The surface this binder covers on its target, an N-acetylmuramoyl-L-alanine amidase, is made mostly of loops, with a few residues from strands and helices. It mixes acidic side chains, aromatic rings and exposed backbone. The binder is a nanobody, numbered sequentially along its chain rather than by an antibody scheme. All structures and binding effects here are model predictions, and experiments might show something different.

Target sequence: MIQIETKIMTRNDCYKAGRTMTPRGITIHSTAEPGKGARVWYDLWNRPASEQNGREVCVHAFMDDEVVMQYLPWNHRGWHAGGRDNDDHIGIEICEPAGIEYCGEFDLHLYNPARFQPYFDKVYADAVELCVRLIREFPTIEVDEIVSHDEGWRRGTASAHHDPEHWWHHHGRDMNDFRAAVRKALEEGR

Starting nanobody: QVQLQESGGGLVQPGGSLRLSCAASGSISNLQSLGWYRQDPGKGRELVALIVKSGRTKYAGSVKGRFTISRDNAKNTVYLEMSSLKPEDTAVYYCNAVKRVYIRHWTKFWGQGTQVTVSS

The two are predicted to dock like this:
Amino acid sequence: MIQIETKIMTRNDCYKAGRTMTPRGITIHSTAEPGKGARVWYDLWNRPASEQNGREVCVHAFMDDEVVMQYLPWNHRGWHAGGRDNDDHIGIEICEPAGIEYCGEFDLHLYNPARFQPYFDKVYADAVELCVRLIREFPTIEVDEIVSHDEGWRRGTASAHHDPEHWWHHHGRDMNDFRAAVRKALEEGR
Amino acid sequence: QVQLQESGGGLVQPGGSLRLSCAASGSISNLQSLGWYRQDPGKGRELVALIVKSGRTKYAGSVKGRFTISRDNAKNTVYLEMSSLKPEDTAVYYCNAVKRVYIRHWTKFWGQGTQVTVSS
Repeated sequence: MIQIETKIMTRNDCYKAGRTMTPRGITIHSTAEPGKGARVWYDLWNRPASEQNGREVCVHAFMDDEVVMQYLPWNHRGWHAGGRDNDDHIGIEICEPAGIEYCGEFDLHLYNPARFQPYFDKVYADAVELCVRLIREFPTIEVDEIVSHDEGWRRGTASAHHDPEHWWHHHGRDMNDFRAAVRKALEEGR
Repeated sequence: QVQLQESGGGLVQPGGSLRLSCAASGSISNLQSLGWYRQDPGKGRELVALIVKSGRTKYAGSVKGRFTISRDNAKNTVYLEMSSLKPEDTAVYYCNAVKRVYIRHWTKFWGQGTQVTVSS
């Protein structure tokens, strides 16, 4: 059973913009910031753009292997996709465990999937459970609209990023598997 | 903005040694990676050696055991110690750095290159 804690980023310019939306999809991101757990992002992003080098970002939740931190109301338009998916997608950031190392854009240095497999298994399962809960709260969300940031880019509705597939593929899971797991959990009454 | 300047290239006989240096215009301690690439005329740049923020290193197979990458954060400098040089090591060597700018955004920086020629 996932633990969802709510701590709304009221100083963030996205929140202050006050735009609501009807959720129709979910975009799954990965932070590419290894070692920063879900809780640290409050202090990093709960600031106006003028205090974060002009960055205009806000996502509905960050999650790690212990907690889901909700930082924006689910029906508030977020600033996470860099494109049209902001208009109707809930954005979820998967935090990355300490020890993952990058040597370039979405390029991992000597990645060892066995080292991170327990973390991956936990966040993957918890992200499935979170998506099921969100669909039940917002039946307007379609499972076919649960996409990665990379899938959003490839269809022209998000900016050019390759997360979370850049590390998830080392664990033998893709977004088709993820959507199938969500459908199965919904059918089982979870 | 990181500016990179290589030095230490030159002409050396087979079996010889060289030390390449790459001076950065700012702190290197928080850069995601630093590395050396080399390029033959008419070909793309190939990785020679890479060192990431944690200190873990990676080498091309053709140089493993002969070349050593290192960094000196206090001097903002990265080095390539080359030994047992062979004619096939002849190339322009480029210093490379990768900087994390913000969530999911990286910027790459390149030096201008330094020529290494291994010839009798």

At the outset, the binder's CDR1 and CDR2 lie along the target loop from Glu101 to Leu110. CDR3 touches that loop too, and reaches the target's Ser30 to Glu33, Trp41, Trp45, Arg55, Glu93, His161 and Asp163. Each step makes substitutions in the binder and is compared with the baseline, the best design so far.

We begin with serine 54 to aspartate in CDR2 and arginine 100 to lysine in CDR3. If these go ahead, the baseline is predicted to remain by far the better binder. The binder's Ser54 hydrogen-bonds to the target's Glu101, while its Arg100 forms a salt bridge with the target's Glu33 and a hydrogen bond to the backbone of Ala32. The variant cannot be placed reliably on the target. Repulsion between the new aspartate and Glu101 is plausible, but the substitutions are not separated.

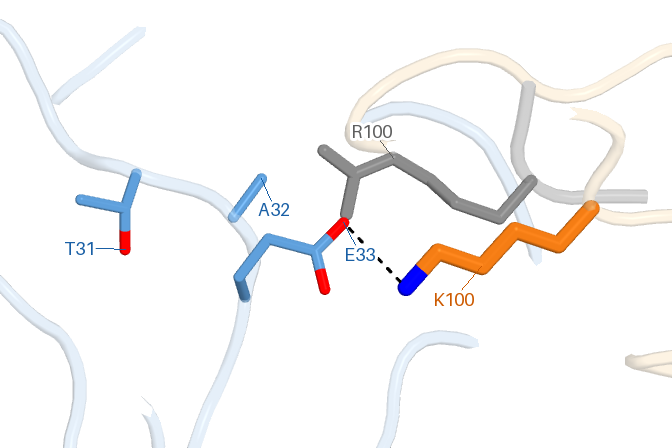
Arginine 100 to lysine beside the target's Thr31, Ala32 and Glu33, with the old side chain gray, the new one orange and target residues blue. Dashes in these pictures mark polar contacts in a single prediction; the discussion ignores those that don't recur across predictions.

With leucine 50 to isoleucine in CDR2 and arginine 104 to lysine in CDR3, the predicted association seems to improve. Isoleucine keeps leucine's contact with the target's Cys103 and adds His109. Lysine preserves arginine's salt bridges to the target's Glu93 and Asp163 and its hydrogen bond to the Ser30 backbone. It gives up a hydrogen bond to His161 but now rests against Thr31. This acidic site apparently accepts either positive side chain. Both substitutions enter the baseline and share the credit.

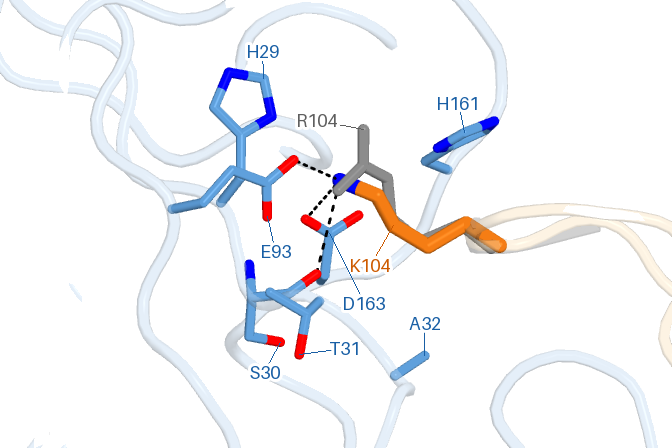
Arginine 104 to lysine among the target's Ser30, Thr31, Glu93, His161 and Asp163.

The mutant with arginine 56 to asparagine in CDR2 and tryptophan 106 to arginine in CDR3 is classed as affinity-reducing in the model. Asparagine hydrogen-bonds to the target's Glu101, but loses arginine's salt bridge there and its contacts with Leu110. At binder position 106, arginine finds the backbone of the target's Ala32 but leaves Phe106, which the tryptophan ring touched. The binder's Lys104 loses Phe106 too. Either the missing charge pair or the thinner aromatic packing could be responsible.

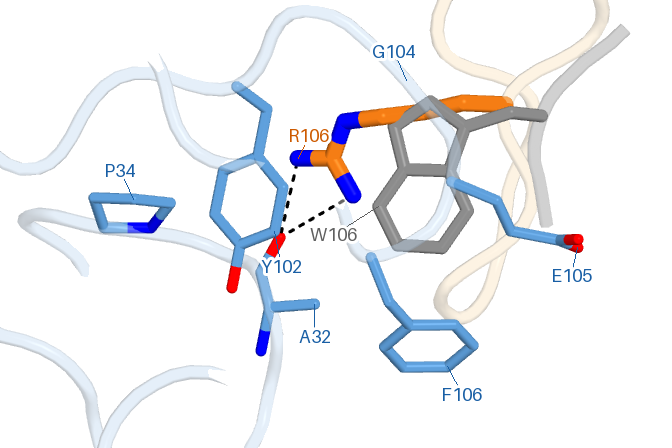
Tryptophan 106 to arginine, with the target's Ala32, Tyr102, Gly104, Glu105 and Phe106.

Of the baseline and a variant with tyrosine 102 to phenylalanine in CDR3, neither is predicted to be the better binder. Both rings lie against the target's Arg55, which suggests that the hydroxyl adds little. The baseline keeps its tyrosine.

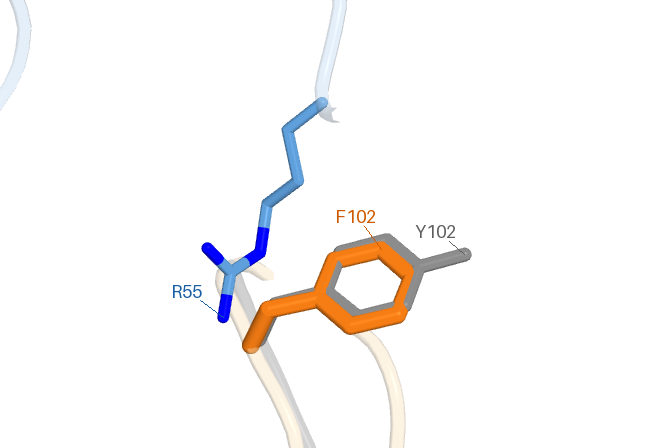
Tyrosine 102 to phenylalanine next to the target's Arg55.

Put simply, arginine 56 to tryptophan with histidine 105 to tyrosine in CDR3 is expected to make the binder stick far less tightly. No dependable bound arrangement emerges. In the baseline, the binder's Arg56 pairs with the target's Glu101 and lies along His109 and Leu110, while its His105 only grazes the target's His161. Tryptophan cannot supply a salt bridge, a likely cost, though the tyrosine may contribute.

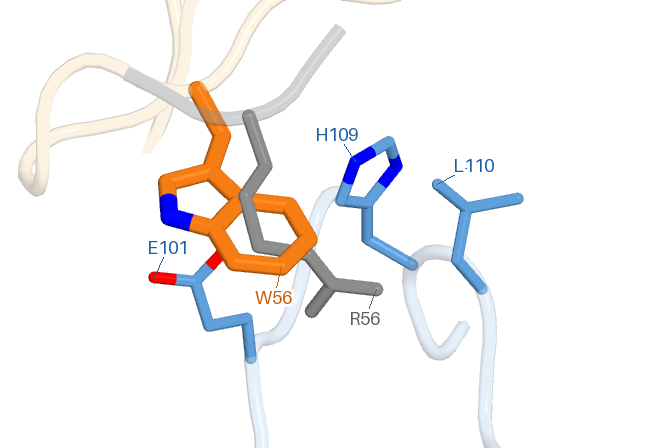
Arginine 56 to tryptophan near the target's Glu101, His109 and Leu110.

If arginine 56 to aspartate goes ahead alone, the baseline is again predicted to be the better binder. Aspartate still touches and hydrogen-bonds to the target's His109, but it loses Leu110 and sets a negative charge close to Glu101. The binder's Ile50 also slips off His109. This isolated substitution shows that position 56 matters, probably because arginine offers both the complementary charge and the length to lie along the loop.

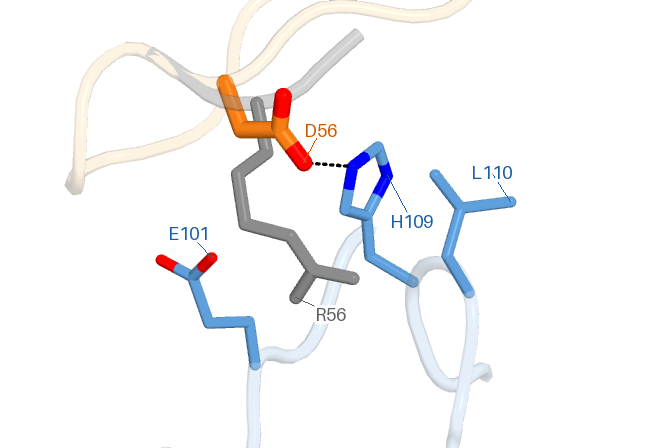
Arginine 56 to aspartate, shown with the target's Glu101, His109 and Leu110.

With isoleucine 50 to valine and lysine 58 to phenylalanine, both in CDR2, the modelled association seems to hold. The shorter valine keeps the target's Cys103 but loses His109, while phenylalanine covers His109 as well as the Leu110 that lysine touched. Neighboring contacts shuffle, and gains may simply offset losses. Neither substitution is kept.

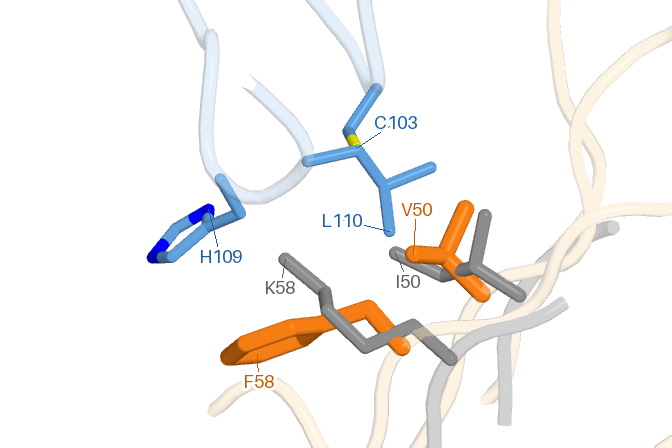
Lysine 58 to phenylalanine and isoleucine 50 to valine, by the target's Cys103, His109 and Leu110.

Serine 54 to isoleucine with arginine 56 to lysine is classed as strongly affinity-reducing in the prediction. The model finds no convincing way to seat this variant. Both original residues engage the target's Glu101. Isoleucine has no hydroxyl to offer it, and lysine, though positive, lacks arginine's broad hydrogen-bonding group. We cannot tell which loss matters more.

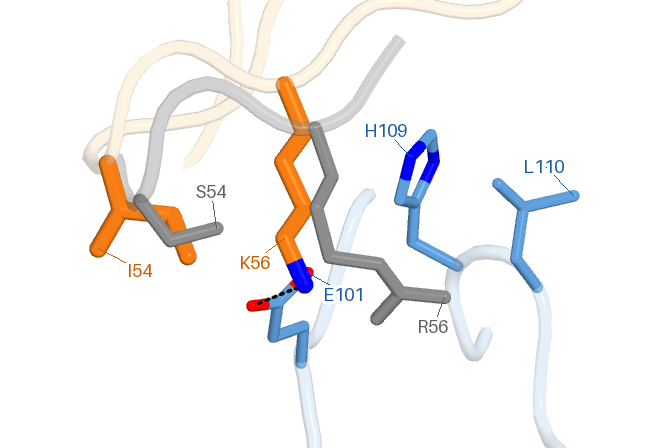
Arginine 56 to lysine and serine 54 to isoleucine, near the target's Glu101, His109 and Leu110.

Between the baseline and a variant with serine 33 to glutamate in CDR1, the better predicted binder is the baseline. Serine hydrogen-bonds to the backbone of the target's Cys103. Glutamate still touches that residue but bonds to the Gly104 backbone instead, and the binder's Ile50 loses both Cys103 and His109. New contacts elsewhere do not make up the difference. The longer side chain probably disturbs a close fit against the loop.

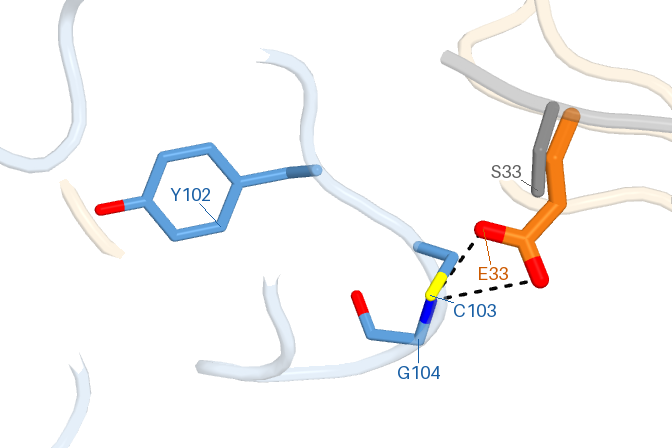
Serine 33 to glutamate beside the target's Tyr102, Cys103 and Gly104.

Serine 54 to lysine together with arginine 100 to serine should, by the model, make the binder stick less tightly. Lysine might look a natural partner for the target's Glu101, yet it hardly reaches it, and serine's hydrogen bond is gone. At binder position 100, serine only brushes the target's Glu33, without arginine's salt bridge or its bond to Ala32. Opposite charges help little unless the geometry brings them together.

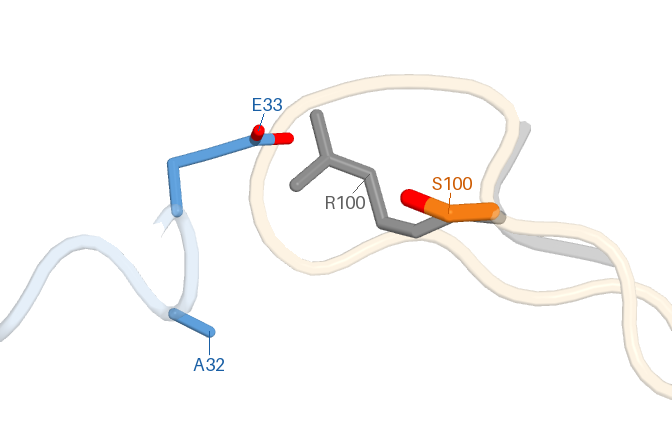
Arginine 100 to serine, with the target's Ala32 and Glu33.

If serine 54 to aspartate goes ahead with threonine 57 to leucine in CDR2, the baseline is expected to stay far ahead as a binder. No trustworthy complex is obtained. The binder's Thr57 only skims the target's His109 and Leu110, so it has little direct contact to lose. Aspartate 54 has now given this result with different partners, which points toward repulsion from the target's Glu101 without proving it.

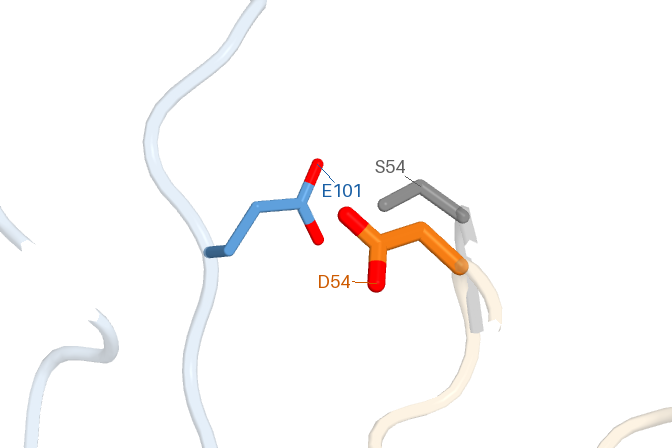
Serine 54 to aspartate near the target's Glu101.

With threonine 57 to proline and tyrosine 102 to phenylalanine, the computed association seems to improve. Proline stays at the margin of the target's His109 and Leu110, phenylalanine stays on Arg55, and the binder's Trp106 loses the target's Gly104, so the contacts do not explain the gain. Because phenylalanine alone was neutral, proline is the likelier source, perhaps by stiffening CDR2. Both substitutions join the baseline.

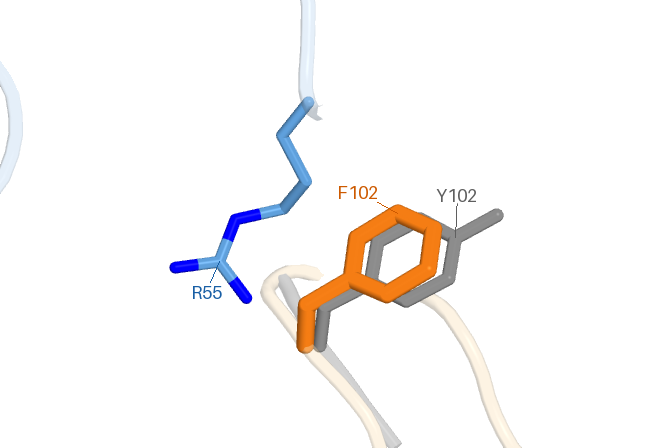
Tyrosine 102 to phenylalanine, drawn with the target's Arg55.

The mutant with serine 33 to leucine and proline 57 back to threonine is classed as strongly affinity-reducing by the model. Leucine touches the target's Cys103 but cannot hydrogen-bond to its backbone as serine does. The binder's Gln32 loses the target's Tyr102, and its Val52 loses Cys103. Threonine remains peripheral. The result fits a preference for a small polar residue at position 33, although removing proline may account for part of it.

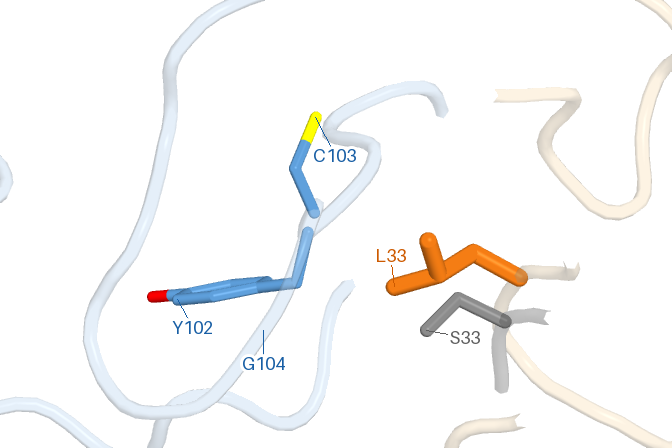
Serine 33 to leucine against the target's Tyr102, Cys103 and Gly104.

Of the baseline and a variant with lysine 58 to arginine and arginine 100 to alanine, neither is the better binder in the prediction. The new arginine touches the target's His109 as well as Leu110, while alanine gives up Ala32 and Glu33 and makes no lasting contact. Either the Glu33 salt bridge is worth less than it looks, or position 58 compensates. This also cautions against blaming position 100 for earlier losses. The baseline is unchanged.

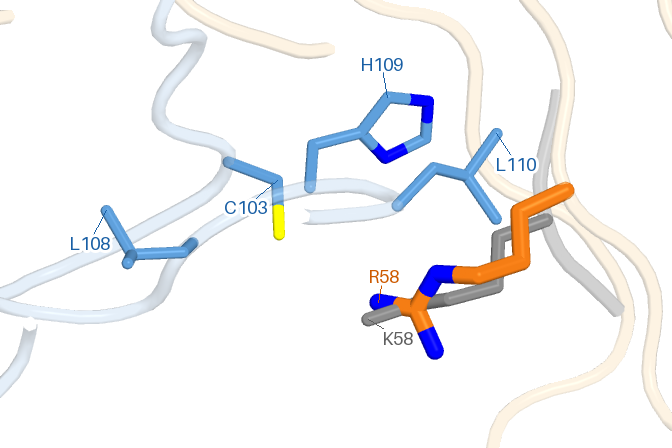
Lysine 58 to arginine, with the target's Cys103, His109 and Leu110.

In plain terms, serine 54 to arginine with valine 101 to glutamine in CDR3 is predicted to make the binder stick much less tightly. Arginine makes only glancing contact with the target's Glu101, serine's hydrogen bond disappears, and the binder's Arg56 loses its salt bridge to that glutamate. Glutamine makes no steady contact where valine grazed the target's Arg55. A bulky residue at position 54 plausibly disrupts its neighbor, though glutamine may also play a part.

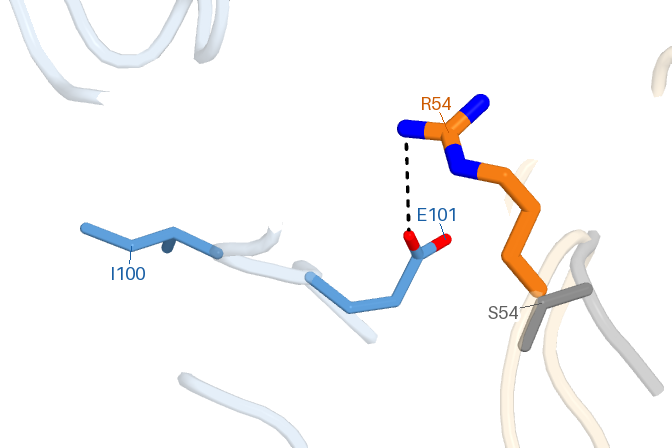
Serine 54 to arginine by the target's Ile100 and Glu101.

If histidine 105 to glutamate goes ahead, the baseline is predicted to be outperformed as a binder. Histidine scarcely meets the target's His161, whereas glutamate forms a salt bridge with the target's Arg55. The binder's Lys104 loses its contact with His161, but the new charge pair appears to outweigh that. This substitution is made alone, so it earns the credit, and it is kept.

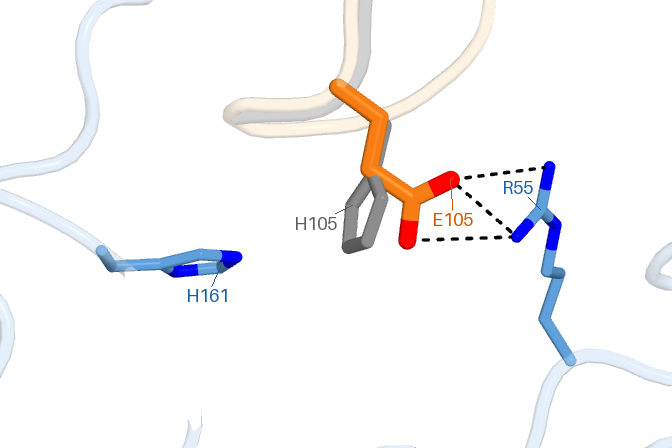
Histidine 105 to glutamate, with the target's Arg55 and His161.

The best design overall therefore carries leucine 50 to isoleucine, threonine 57 to proline, tyrosine 102 to phenylalanine, arginine 104 to lysine and histidine 105 to glutamate. It is predicted to bind far better than the starting nanobody, with a confidently modelled interface.

Final nanobody: QVQLQESGGGLVQPGGSLRLSCAASGSISNLQSLGWYRQDPGKGRELVAIIVKSGRPKYAGSVKGRFTISRDNAKNTVYLEMSSLKPEDTAVYYCNAVKRVFIKEWTKFWGQGTQVTVSS

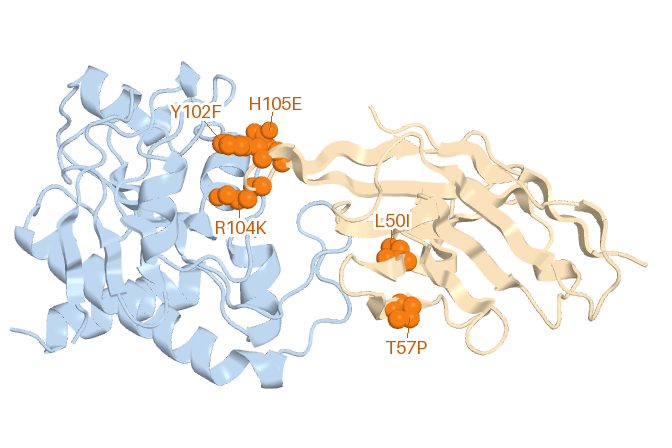
The whole final complex, with the target pale blue, the binder pale orange and the side chains that differ from the start as orange spheres.

What does this target want? Along its Glu101 to Leu110 loop, the predictions favor small hydrogen-bonding serines at binder positions 33 and 54, arginine at 56 to pair with Glu101, and an aliphatic residue at 50 against Cys103. They also favor proline at 57, possibly for its shape. In CDR3 they favor a positive residue at 104 for the target's Glu93 and Asp163, and an aromatic ring at 102 with glutamate at 105 for its Arg55. The binder's Ile103, against the target's Trp41 and Trp45, and its Trp106 supply hydrophobic packing, though the first is never varied and the second never alone. Binder positions 58 and 100 look more forgiving.

The predictions argue against negative charge facing the target's Glu101, against giving up the binder's Arg56, and against larger side chains at binder position 33. Every variant that replaces the binder's Ser54 also fares worse, even with a positive residue there, although each carries another substitution.